# Designing a minibinder against a Bacillota serine/threonine phosphatase

A phenylalanine on a helix marks the binding site on this protein-serine/threonine phosphatase from Bacillota. Hydrophobic side chains surround it, and a nearby loop borders a pocket lined with aspartates. All structures and binding effects described here are computed, and none has been measured.

Target sequence: MIVAALTDIGNVREKNEDYYYASEEKDLPLFIVADGMGGHNGGEVASKSAVEAIVDYFKKNYFKLQDKEISSIEGFIEKSIKYANKVVYSQACSECELTGMGTTLTLLFFAKNRFFVGHIGDSRAYLIRDNHIKQITEDHSFVEELVKMGKITHEEARVHPQKNIITRALGVDEDVKVDIFHDTVMPEDILLLCTDGLTNLVTDQQILDEFTKNEDINTSCVNLVNLAKANGGYDNITLIAVKEVTS

Starting binder, 66 residues: RRRVRWLEFYAKDNDDGDVRFVFVVVVFEDDDGGDLTVRLIYFYRDPNGDLVRVKEQVIDFPDPAR

The two are predicted to dock like this:
């Protein structure tokens, strides 16, 4: 397993309200991106607190899990994210400057020759396999609702004036609904987590092309950040790429 | 006949000038002709903790078959 992780403030923002975790522990292959939102320091606090709460939850509880069946891992991931929701929500309620703070959260975890994804918001997870790119997650966004209703295309959604309105966020309510996905991992698979600072400015085809032309995923990640910045760099840009390697 | 539903959404880039939005109420109205009207109502929380309605947008999606 080869890992590349990168975060960049971008060209415009004064703060980086994205946060990420990329595990260096082979027995805990956990990866998280979060795109924080909220005035003052709320976005920075929300993204960092959510990620750290989940990492702490995994480190304290995952190895105590009595069975590691697929449904048990799904339930564990959901509980970790709901725990982080309570942590961030409680912080927002206790400090007036943090009122209304929240974050997206997209989590990737590997177990039993499978990847698992936990997801809230409009950050994304992609699978790159056999020269094909597929978005694993579905955006929790107003524009995705319009696409599902047949009112706009995905191309129109990417440039829509209301593309920044999301339907779910971590930390904004006492409870949150979590989407969970999983599938079998194959050799040479690339799993990509990213915030919308990348995907608003770089197409799925451009992402695929970059990973196809370079065998070094670190180079691919640097090139994608630079491409997003060249295309405007209006938002914070964060991504984690994980390449599965067969021995 | 007209169907109305609403949902509470959140604005990530929650500024419009000096006003920071905390959430958005989105109202979907569709009629028998297949037309959809979407109303977005933006709120922020003032320093006293009260919700203040500050902005409204209306988006019309006529039936593409017409």
């Amino acid at each position: 397993m080869i890992v590349a992780a990168l975060t960049d403030i971008g060209n415009v923002r004064e703060k980086n309200e994205d946060y990420y975790y990329a595990s260096e522990e082979k027995d805990l292959p956990l990866f998280i991106v979060a795109d924080g939102m909220g005035g003052h320091n709320g976005g920075e606090v929300a993204s960092k607190s959510a990620v750290e709460a989940i990492v702490d939850y995994f480190k304290k509880n995952y190895f105590k899990l009595q069975d590691k069946e697929i449904s048990s891992i799904e339930g564990f991931i959901e509980k970790s994210i709901k725990y982080a929701n309570k942590v961030v929500y409680s912080q927002a309620c206790s400090e007036c400057e943090l009122t209304g703070m929240g974050t997206t959260l997209t989590l990737l975890f590997f177990a039993k020759n499978r990847f698992f994804v936990g997801h809230i918001g409009d950050s994304r997870a992609y699978l790159i396999r056999d020269n094909h790119i597929k978005q694993i997650t579905e955006d929790h966004s107003f524009v995705e609702e319009l696409v599902k209703m047949g009112k706009i295309t995905h191309e129109e959604a990417r440039v829509h004036p209301q593309k920044n309105i999301i339907t779910r966020a971590l930390g904004v309510d006492e409870d949150v609904k979590v989407d969970i996905f999983h599938d079998t991992v194959m050799p040479e698979d690339i799993l990509l987590l990213c915030t919308d600072g990348l995907t608003n400015l770089v197409t799925d085809q451009q992402i695929l092309d970059e990973f196809t032309k370079n065998e070094d995923i670190n180079t691919s990640c640097v090139n994608l950040v630079n491409l997003a910045k060249a295309n405007g760099g209006y938002d914070n840009i964060t991504l984690i790429a994980v390449k599965e390697v067969t021995s | 006949r007209r169907r109305v539903r609403w949902l509470e959404f959140y604005a990530k880039d929650n500024d419009d000038g000096d006003v920071r939005f905390v959430f958005v109420v989105v109202v979907f109205e569709d009629d028998d002709g297949g037309d959809l009207t979407v109303r977005l109502i933006y709120f922020y929380r003032d320093p006293n903790g009260d919700l203040v309605r500050v902005k409204e947008q209306v988006i019309d999606f006529p039936d593409p078959a017409r």

The starting binder lays a four-stranded sheet across target Phe142 and Ile165, while binder Lys12 reaches from a loop to target Asp35, Asp122 and Asp196. Each mutant is made from, and compared with, the best design so far, called the template.

## Mutant 1

The pair p.Phe9Met and p.Phe61Tyr is expected to help, and this mutant becomes the template. In the first strand, binder Met9 covers target Phe142, Ile165 and Thr167, as the phenylalanine does. In the fourth, Tyr61 keeps the ring against target Leu146 and Lys151 and adds a hydrogen bond to His160.

That bond plausibly explains the gain, though neither mutation is tested alone. Elsewhere, binder Asp13 loses its salt bridge to target Arg13 but escapes the like charge of target Asp235.

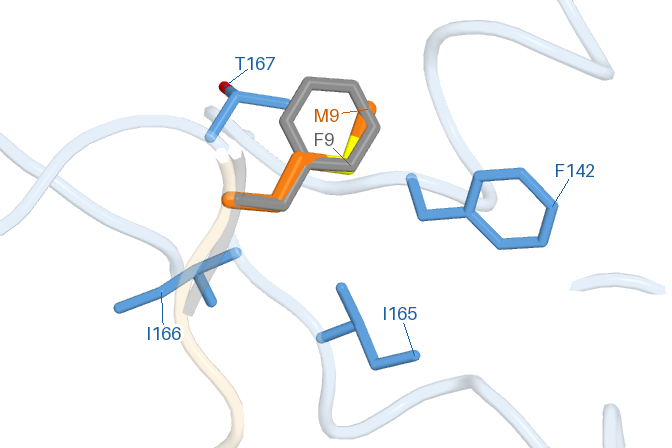
Binder p.Phe9Met, with the old side chain gray and the new one orange, beside target Phe142, Ile165, Ile166 and Thr167 in blue. The close-ups each come from a single predicted structure, whose polar contacts are dashed; the description keeps to bonds found in a majority of the models.

## Mutant 2

For p.Tyr10Arg, p.Ala11Gln, p.Asp13Arg and p.Pro47Lys, the predicted effect is positive, and all four carry forward. Binder Arg10 retains the backbone pairing with target Ile166 and trades a hydrogen bond to Asp173 for one to the Gly100 backbone. Binder Gln11 reaches target Ile165, while Lys47, in a loop, engages target Cys96, Glu97 and Thr99.

Added positive charge may suit this acidic region, even though binder Arg13 sits close to the target's own Arg13.

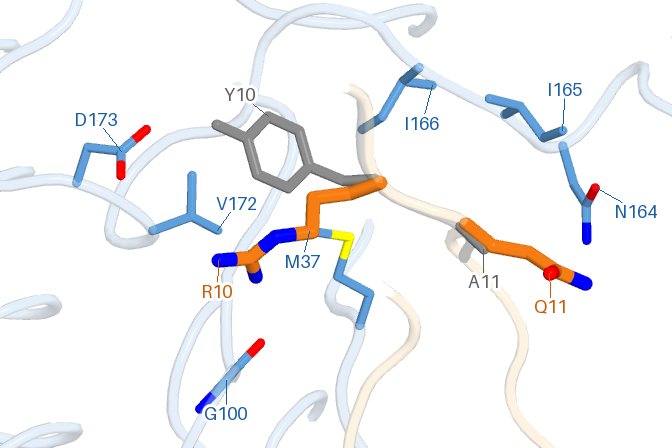
Binder p.Tyr10Arg and p.Ala11Gln near target Met37, Gly100, Ile165, Ile166 and Asp173.

## Mutant 3

Combining p.Met9Leu with p.Phe28Tyr is strongly disfavored by the calculation. Binder Leu9 loses methionine's hold on target Phe142, Ile165 and Thr167. On the second strand, Tyr28 keeps target Met149 but also leaves Phe142. A shorter, branched side chain and an added hydroxyl may each fit this hydrophobic patch poorly.

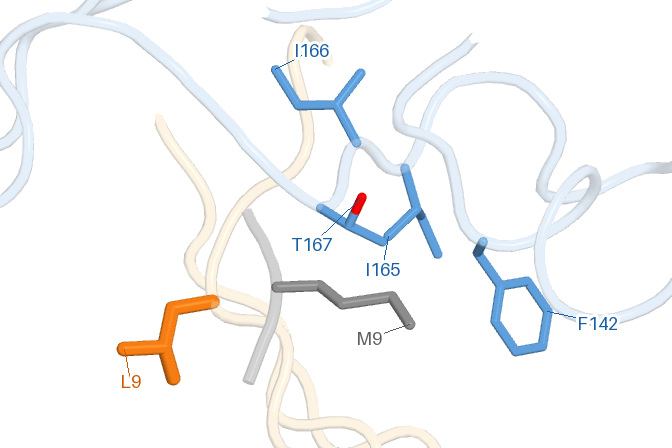
Binder p.Met9Leu with target Phe142, Ile165, Ile166 and Thr167.

## Mutant 4

The set p.Asn14Phe, p.Gly17Pro, p.Arg20Ala and p.Pro64Arg is favored by the calculation and enters the template. Binder Phe14 lies against target Gly38 and Gly39, which asparagine only grazes; glycines leave their backbone open to a flat ring. Binder Arg64 makes new bonds to target Glu156 and the Lys151 backbone.

Binder Ala20 gives up a salt bridge to target Glu97 but keeps its backbone bond to Gly39, and binder Pro17 makes no lasting contact. The new loop contacts probably outweigh the loss.

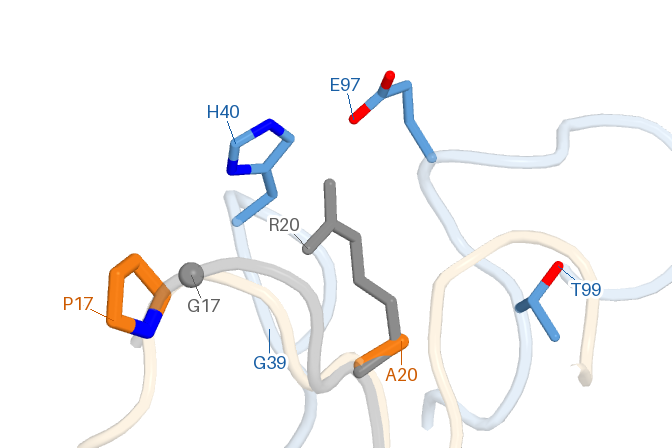
Binder p.Arg20Ala and p.Gly17Pro with target Gly39, His40, Glu97 and Thr99.

## Mutant 5

Together, p.Arg10Asn, p.Ala20Leu, p.Tyr61Val and p.Asp63Ser are expected to hurt badly. The mutant cannot be placed reliably on the target, so only the old contacts offer clues. Valine cannot reproduce binder Tyr61's hydrogen bond to target His160, and asparagine probably lacks binder Arg10's reach toward target Gly100.

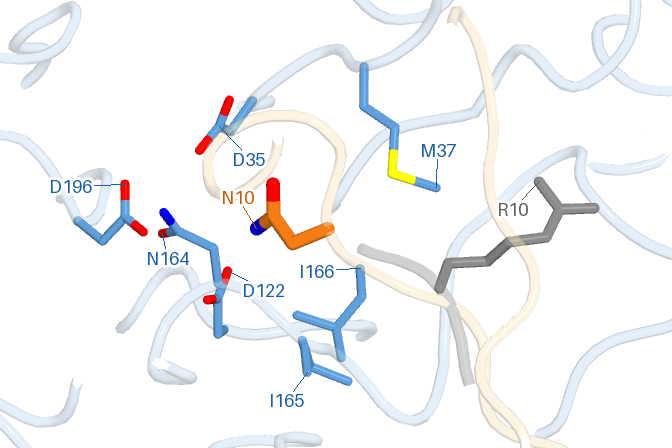
Binder p.Arg10Asn, overlaid on the template's pose, with target Met37, Asn164, Ile165, Ile166 and nearby aspartates.

## Mutant 6

The predicted effect of p.Met9Tyr with p.Asp30Pro is negative. Binder Tyr9 touches the same target residues as methionine, although neighbouring Gln11 slips off target Ile165. Binder Pro30 loses only a faint contact with target Met149. The contacts explain little here; proline, which lacks a backbone NH, may disturb the second strand.

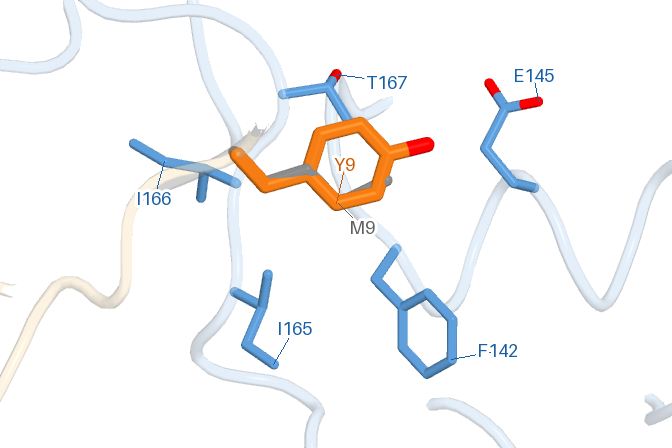
Binder p.Met9Tyr beside target Phe142, Glu145, Ile165, Ile166 and Thr167.

## Mutant 7

With p.Val19Tyr, p.Leu36Arg, p.Tyr42Phe and p.Tyr61Lys, the predicted effect is strongly negative. No trustworthy binding mode emerges. In the template, binder Leu36 and Tyr61 both lean on target Lys151 and its hydrophobic neighbours. Two positive charges there could repel the lysine while spoiling the packing.

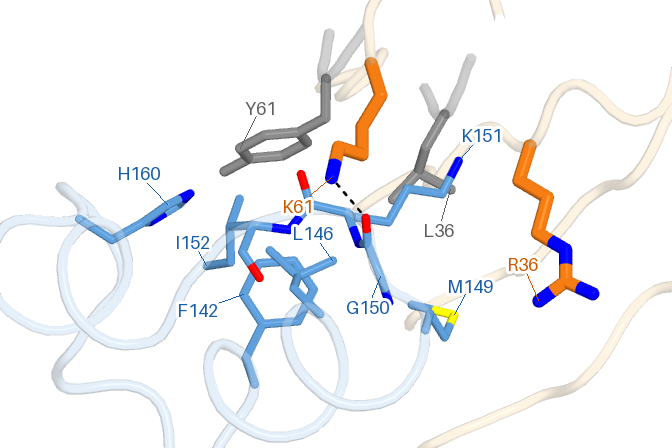
Binder p.Tyr61Lys and p.Leu36Arg near target Leu146, Met149, Lys151, Ile152 and His160.

## Mutant 8

The calculation heavily disfavors p.Phe21Leu, p.Phe28Tyr, p.Tyr42Gln and p.Tyr61Val in combination. The binder's placement is uncertain. Three of its rings disappear: Phe21 from target Thr99 and Gly100, Tyr42 from target Ile165, and Tyr61 from around target Leu146. Losing so much packing surface is a likely cause.

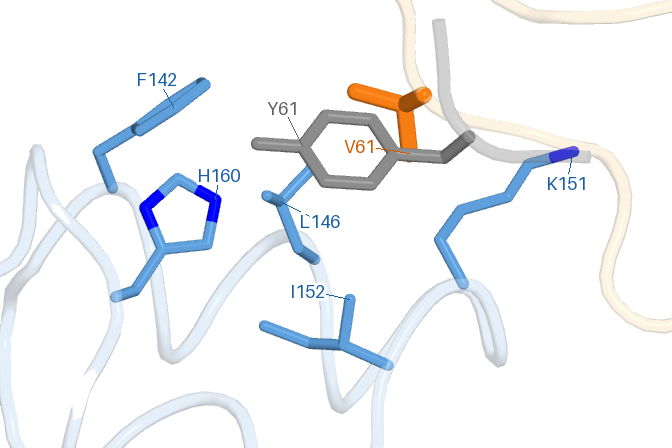
Binder p.Tyr61Val with target Phe142, Leu146, Lys151, Ile152 and His160.

## Mutant 9

Introducing p.Arg5Gln, p.Gly34Lys, p.Lys47Arg and p.Tyr61Arg is expected to hurt severely. Binder Gln5 drops the salt bridge to target Glu145, Lys34 loses the backbone bond to target Lys151, and Arg61 keeps none of tyrosine's contacts. Binder Arg64 also loses its bonds to target Lys151 and Glu156.

Binder Arg47 still holds target Cys96 and Thr99, so the damage seems to centre on the target's Lys151 side.

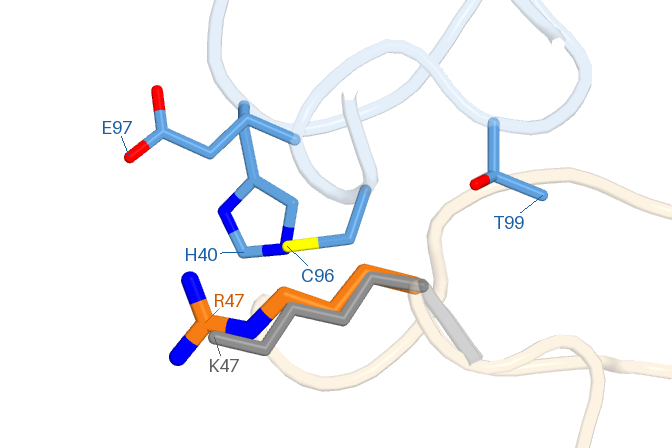
Binder p.Lys47Arg beside target His40, Cys96, Glu97 and Thr99.

## Mutant 10

Pairing p.Phe21Arg with p.Val38Phe has a large negative predicted effect. The modelled complex is too uncertain to interpret. Binder Val38, in the third strand, already touches target Phe142, so a ring may overcrowd it. Arginine may also be a poor substitute for binder Phe21's flat contact with target Thr99 and Gly100.

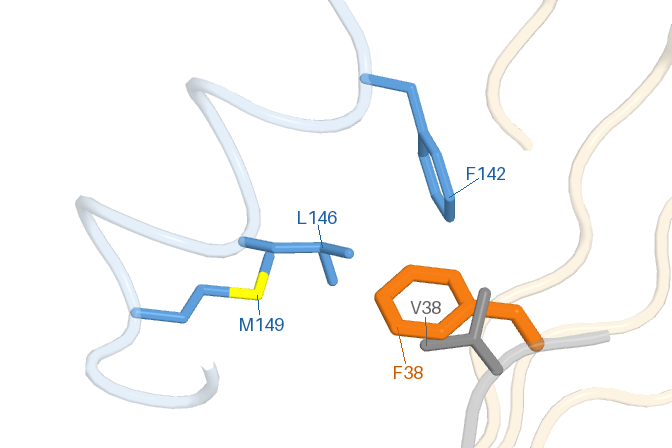
Binder p.Val38Phe with target Phe142, Leu146 and Met149.

## Mutant 11

For p.Arg1Gly and p.Arg39Thr, the predicted effect is about neutral, and the template stays. Neither binder position engages the target steadily before or after, which fits the result.

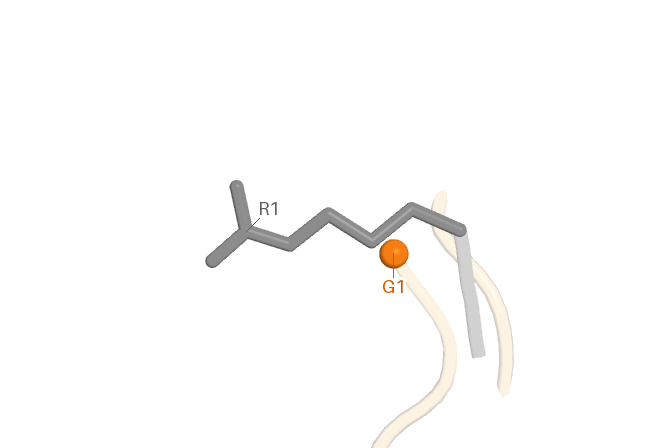
Binder p.Arg1Gly, with no target residue near enough to draw.

## Mutant 12

The combination of p.Phe14Tyr, p.Phe21Tyr, p.Leu40Glu and p.Ile59Leu is sharply disfavored by the calculation. Binder Glu40 exchanges leucine's packing against target Phe142 for a hydrogen bond to Gln162. Binder Tyr14 likewise swaps packing on target Gly38 and Gly39 for a bond to the Gly39 backbone.

Contacts at binder positions 21 and 59 are unchanged, suggesting that the new polar bonds do not repay the lost packing.

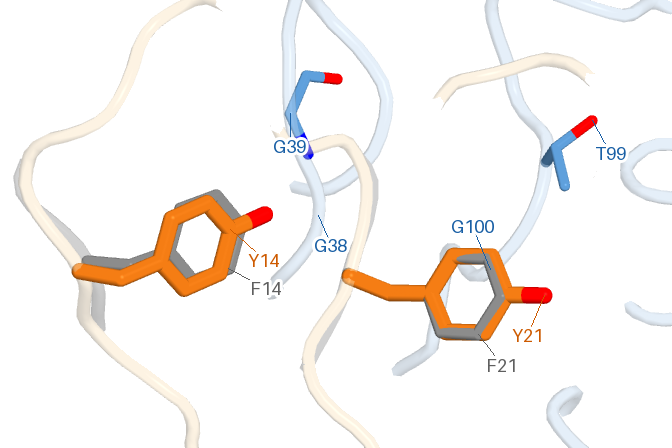
Binder p.Phe21Tyr and p.Phe14Tyr with target Gly38, Gly39, Thr99 and Gly100.

## Mutant 13

Making p.Leu36Tyr and p.Lys47Arg together is expected to hurt greatly. Binder Tyr36 contacts target Phe142 and Leu146 instead of Met149 and Lys151, while binder Phe28 and Leu40 come off Phe142. The larger ring may displace its neighbours. Binder Arg47 loses target Cys96 and Thr99, but keeps them in mutant 9, so this loss may reflect a shifted pose.

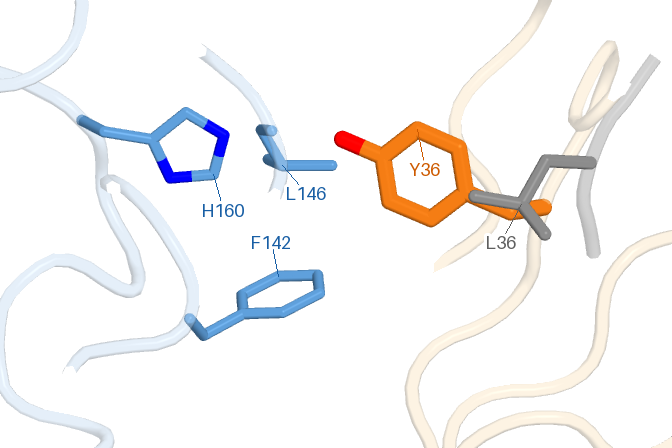
Binder p.Leu36Tyr, with the template overlaid on the new pose, near target Phe142, Leu146 and His160.

## Mutant 14

The mutations p.Arg5Glu, p.Val25Leu, p.Val26Ala and p.Asp30Glu are expected to make little difference and are not kept. Binder Glu5 loses the salt bridge to target Glu145, while Glu30 gains one to target Lys151. Binder Ala26 only brushes target Phe142, and binder Leu25 stays out of contact. Gains and losses may cancel.

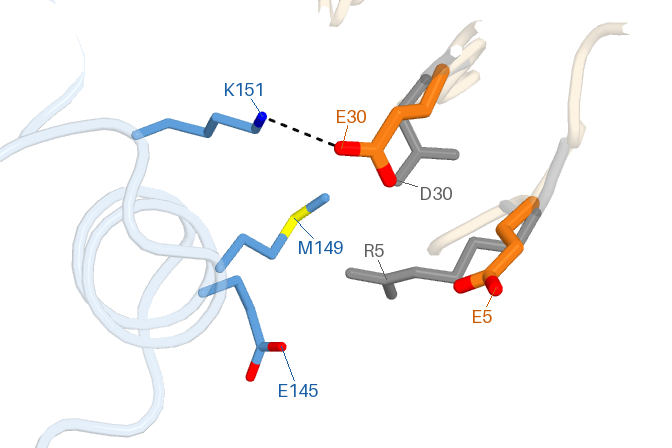
Binder p.Asp30Glu and p.Arg5Glu with target Glu145, Met149 and Lys151.

## Mutant 15

The calculation disfavors the mutant carrying p.Arg10Ser, p.Arg13Asn, p.Ala20Gln and p.Phe21Ser. Binder Ser10 keeps the backbone pairing but loses target Val172 and Gly100, and binder Ser21 loses target Thr99. In this template, binder Arg13 forms salt bridges with target Asp35 and Asp235; asparagine instead hydrogen-bonds to target Arg13 and Asp235. New contacts from binder Gln20 to target Gly39, Glu97 and Thr99 apparently fail to compensate.

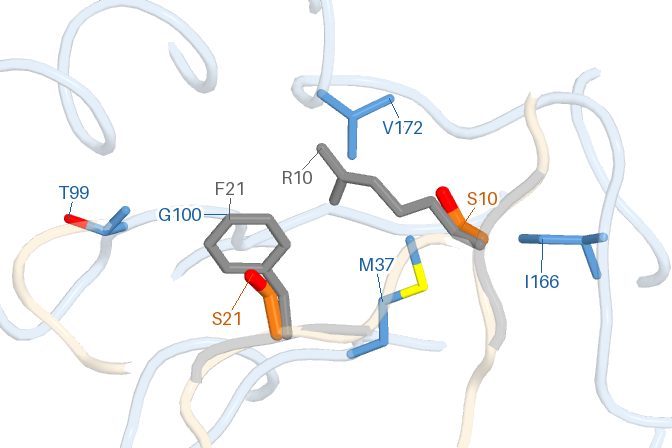
Binder p.Arg10Ser and p.Phe21Ser near target Met37, Thr99, Gly100, Ile166 and Val172.

## Mutant 16

A strongly negative effect is predicted for p.Lys12Arg, p.Phe21Tyr, p.Leu40Tyr and p.Asp46Asn. Binder Arg12 preserves the salt bridges in the acidic pocket, Tyr21 keeps its partners, and Asn46 loses only a glancing contact with target Thr99. Binder Tyr40 spreads onto target Gln162 and Ile165, while binder Gln11 and Met9 leave target Ile165 and Ile166, respectively. Crowding is possible, but the contacts do not explain so large a drop.

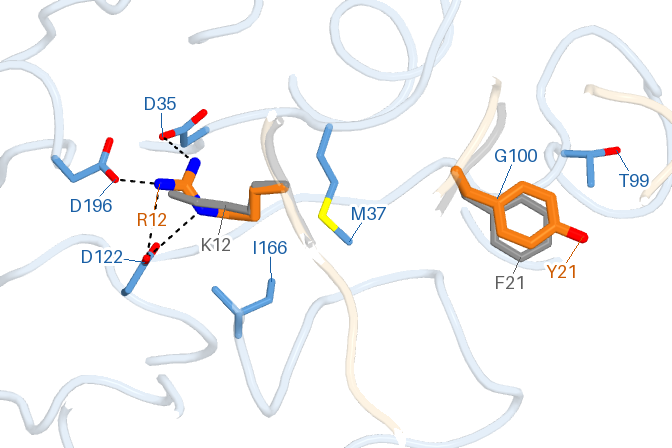
Binder p.Lys12Arg and p.Phe21Tyr with target Asp35, Thr99, Gly100, Asp122 and Asp196.

## The resulting design

Mutant 4, which also carries the mutations of mutants 1 and 2, is the best overall. It is predicted to be far better than the start, and its interface is modelled with confidence.

Final sequence: RRRVRWLEMRQKRFDDPDVAFVFVVVVFEDDDGGDLTVRLIYFYRDKNGDLVRVKEQVIDYPDRAR

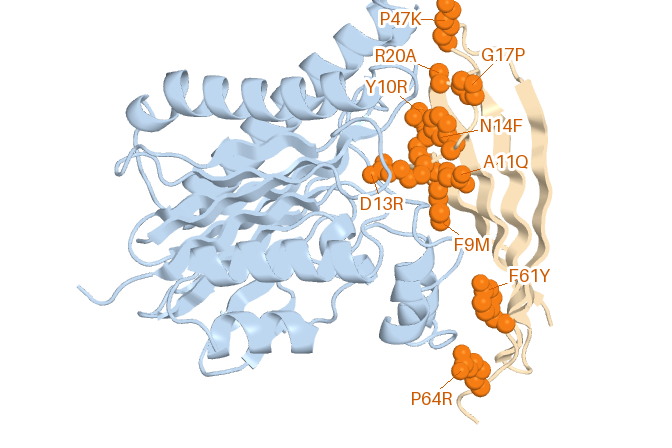
The final complex, with the target pale blue, the binder pale orange and side chains that differ from the start as orange spheres.

## What this target wants

Every mutant combines several mutations, so preferences at single positions are inferences. Over target Phe142, Met149 and Ile165, the predictions favor a closely fitted hydrophobic face made of binder Met9, Phe28, Leu36, Val38, Leu40 and Tyr42. Beside it, they favor a ring that can hydrogen-bond to target His160: every mutant replacing binder Tyr61 fares far worse.

Around the acidic pocket, they favor positive side chains at binder Lys12 and Arg13, with the long Arg10 pairing its backbone with target Ile166. Flat rings at binder Phe14 and Phe21 suit the target's glycine-bearing loops, and binder Lys47 and Arg64 add polar contacts at the edges. Binder positions 1 and 39 appear free to vary.

The predictions argue against extra bulk or charge at binder positions 36 and 40, a ring at 38, shorter side chains at 10 and 21, and trading hydrophobic packing for hydrogen bonds.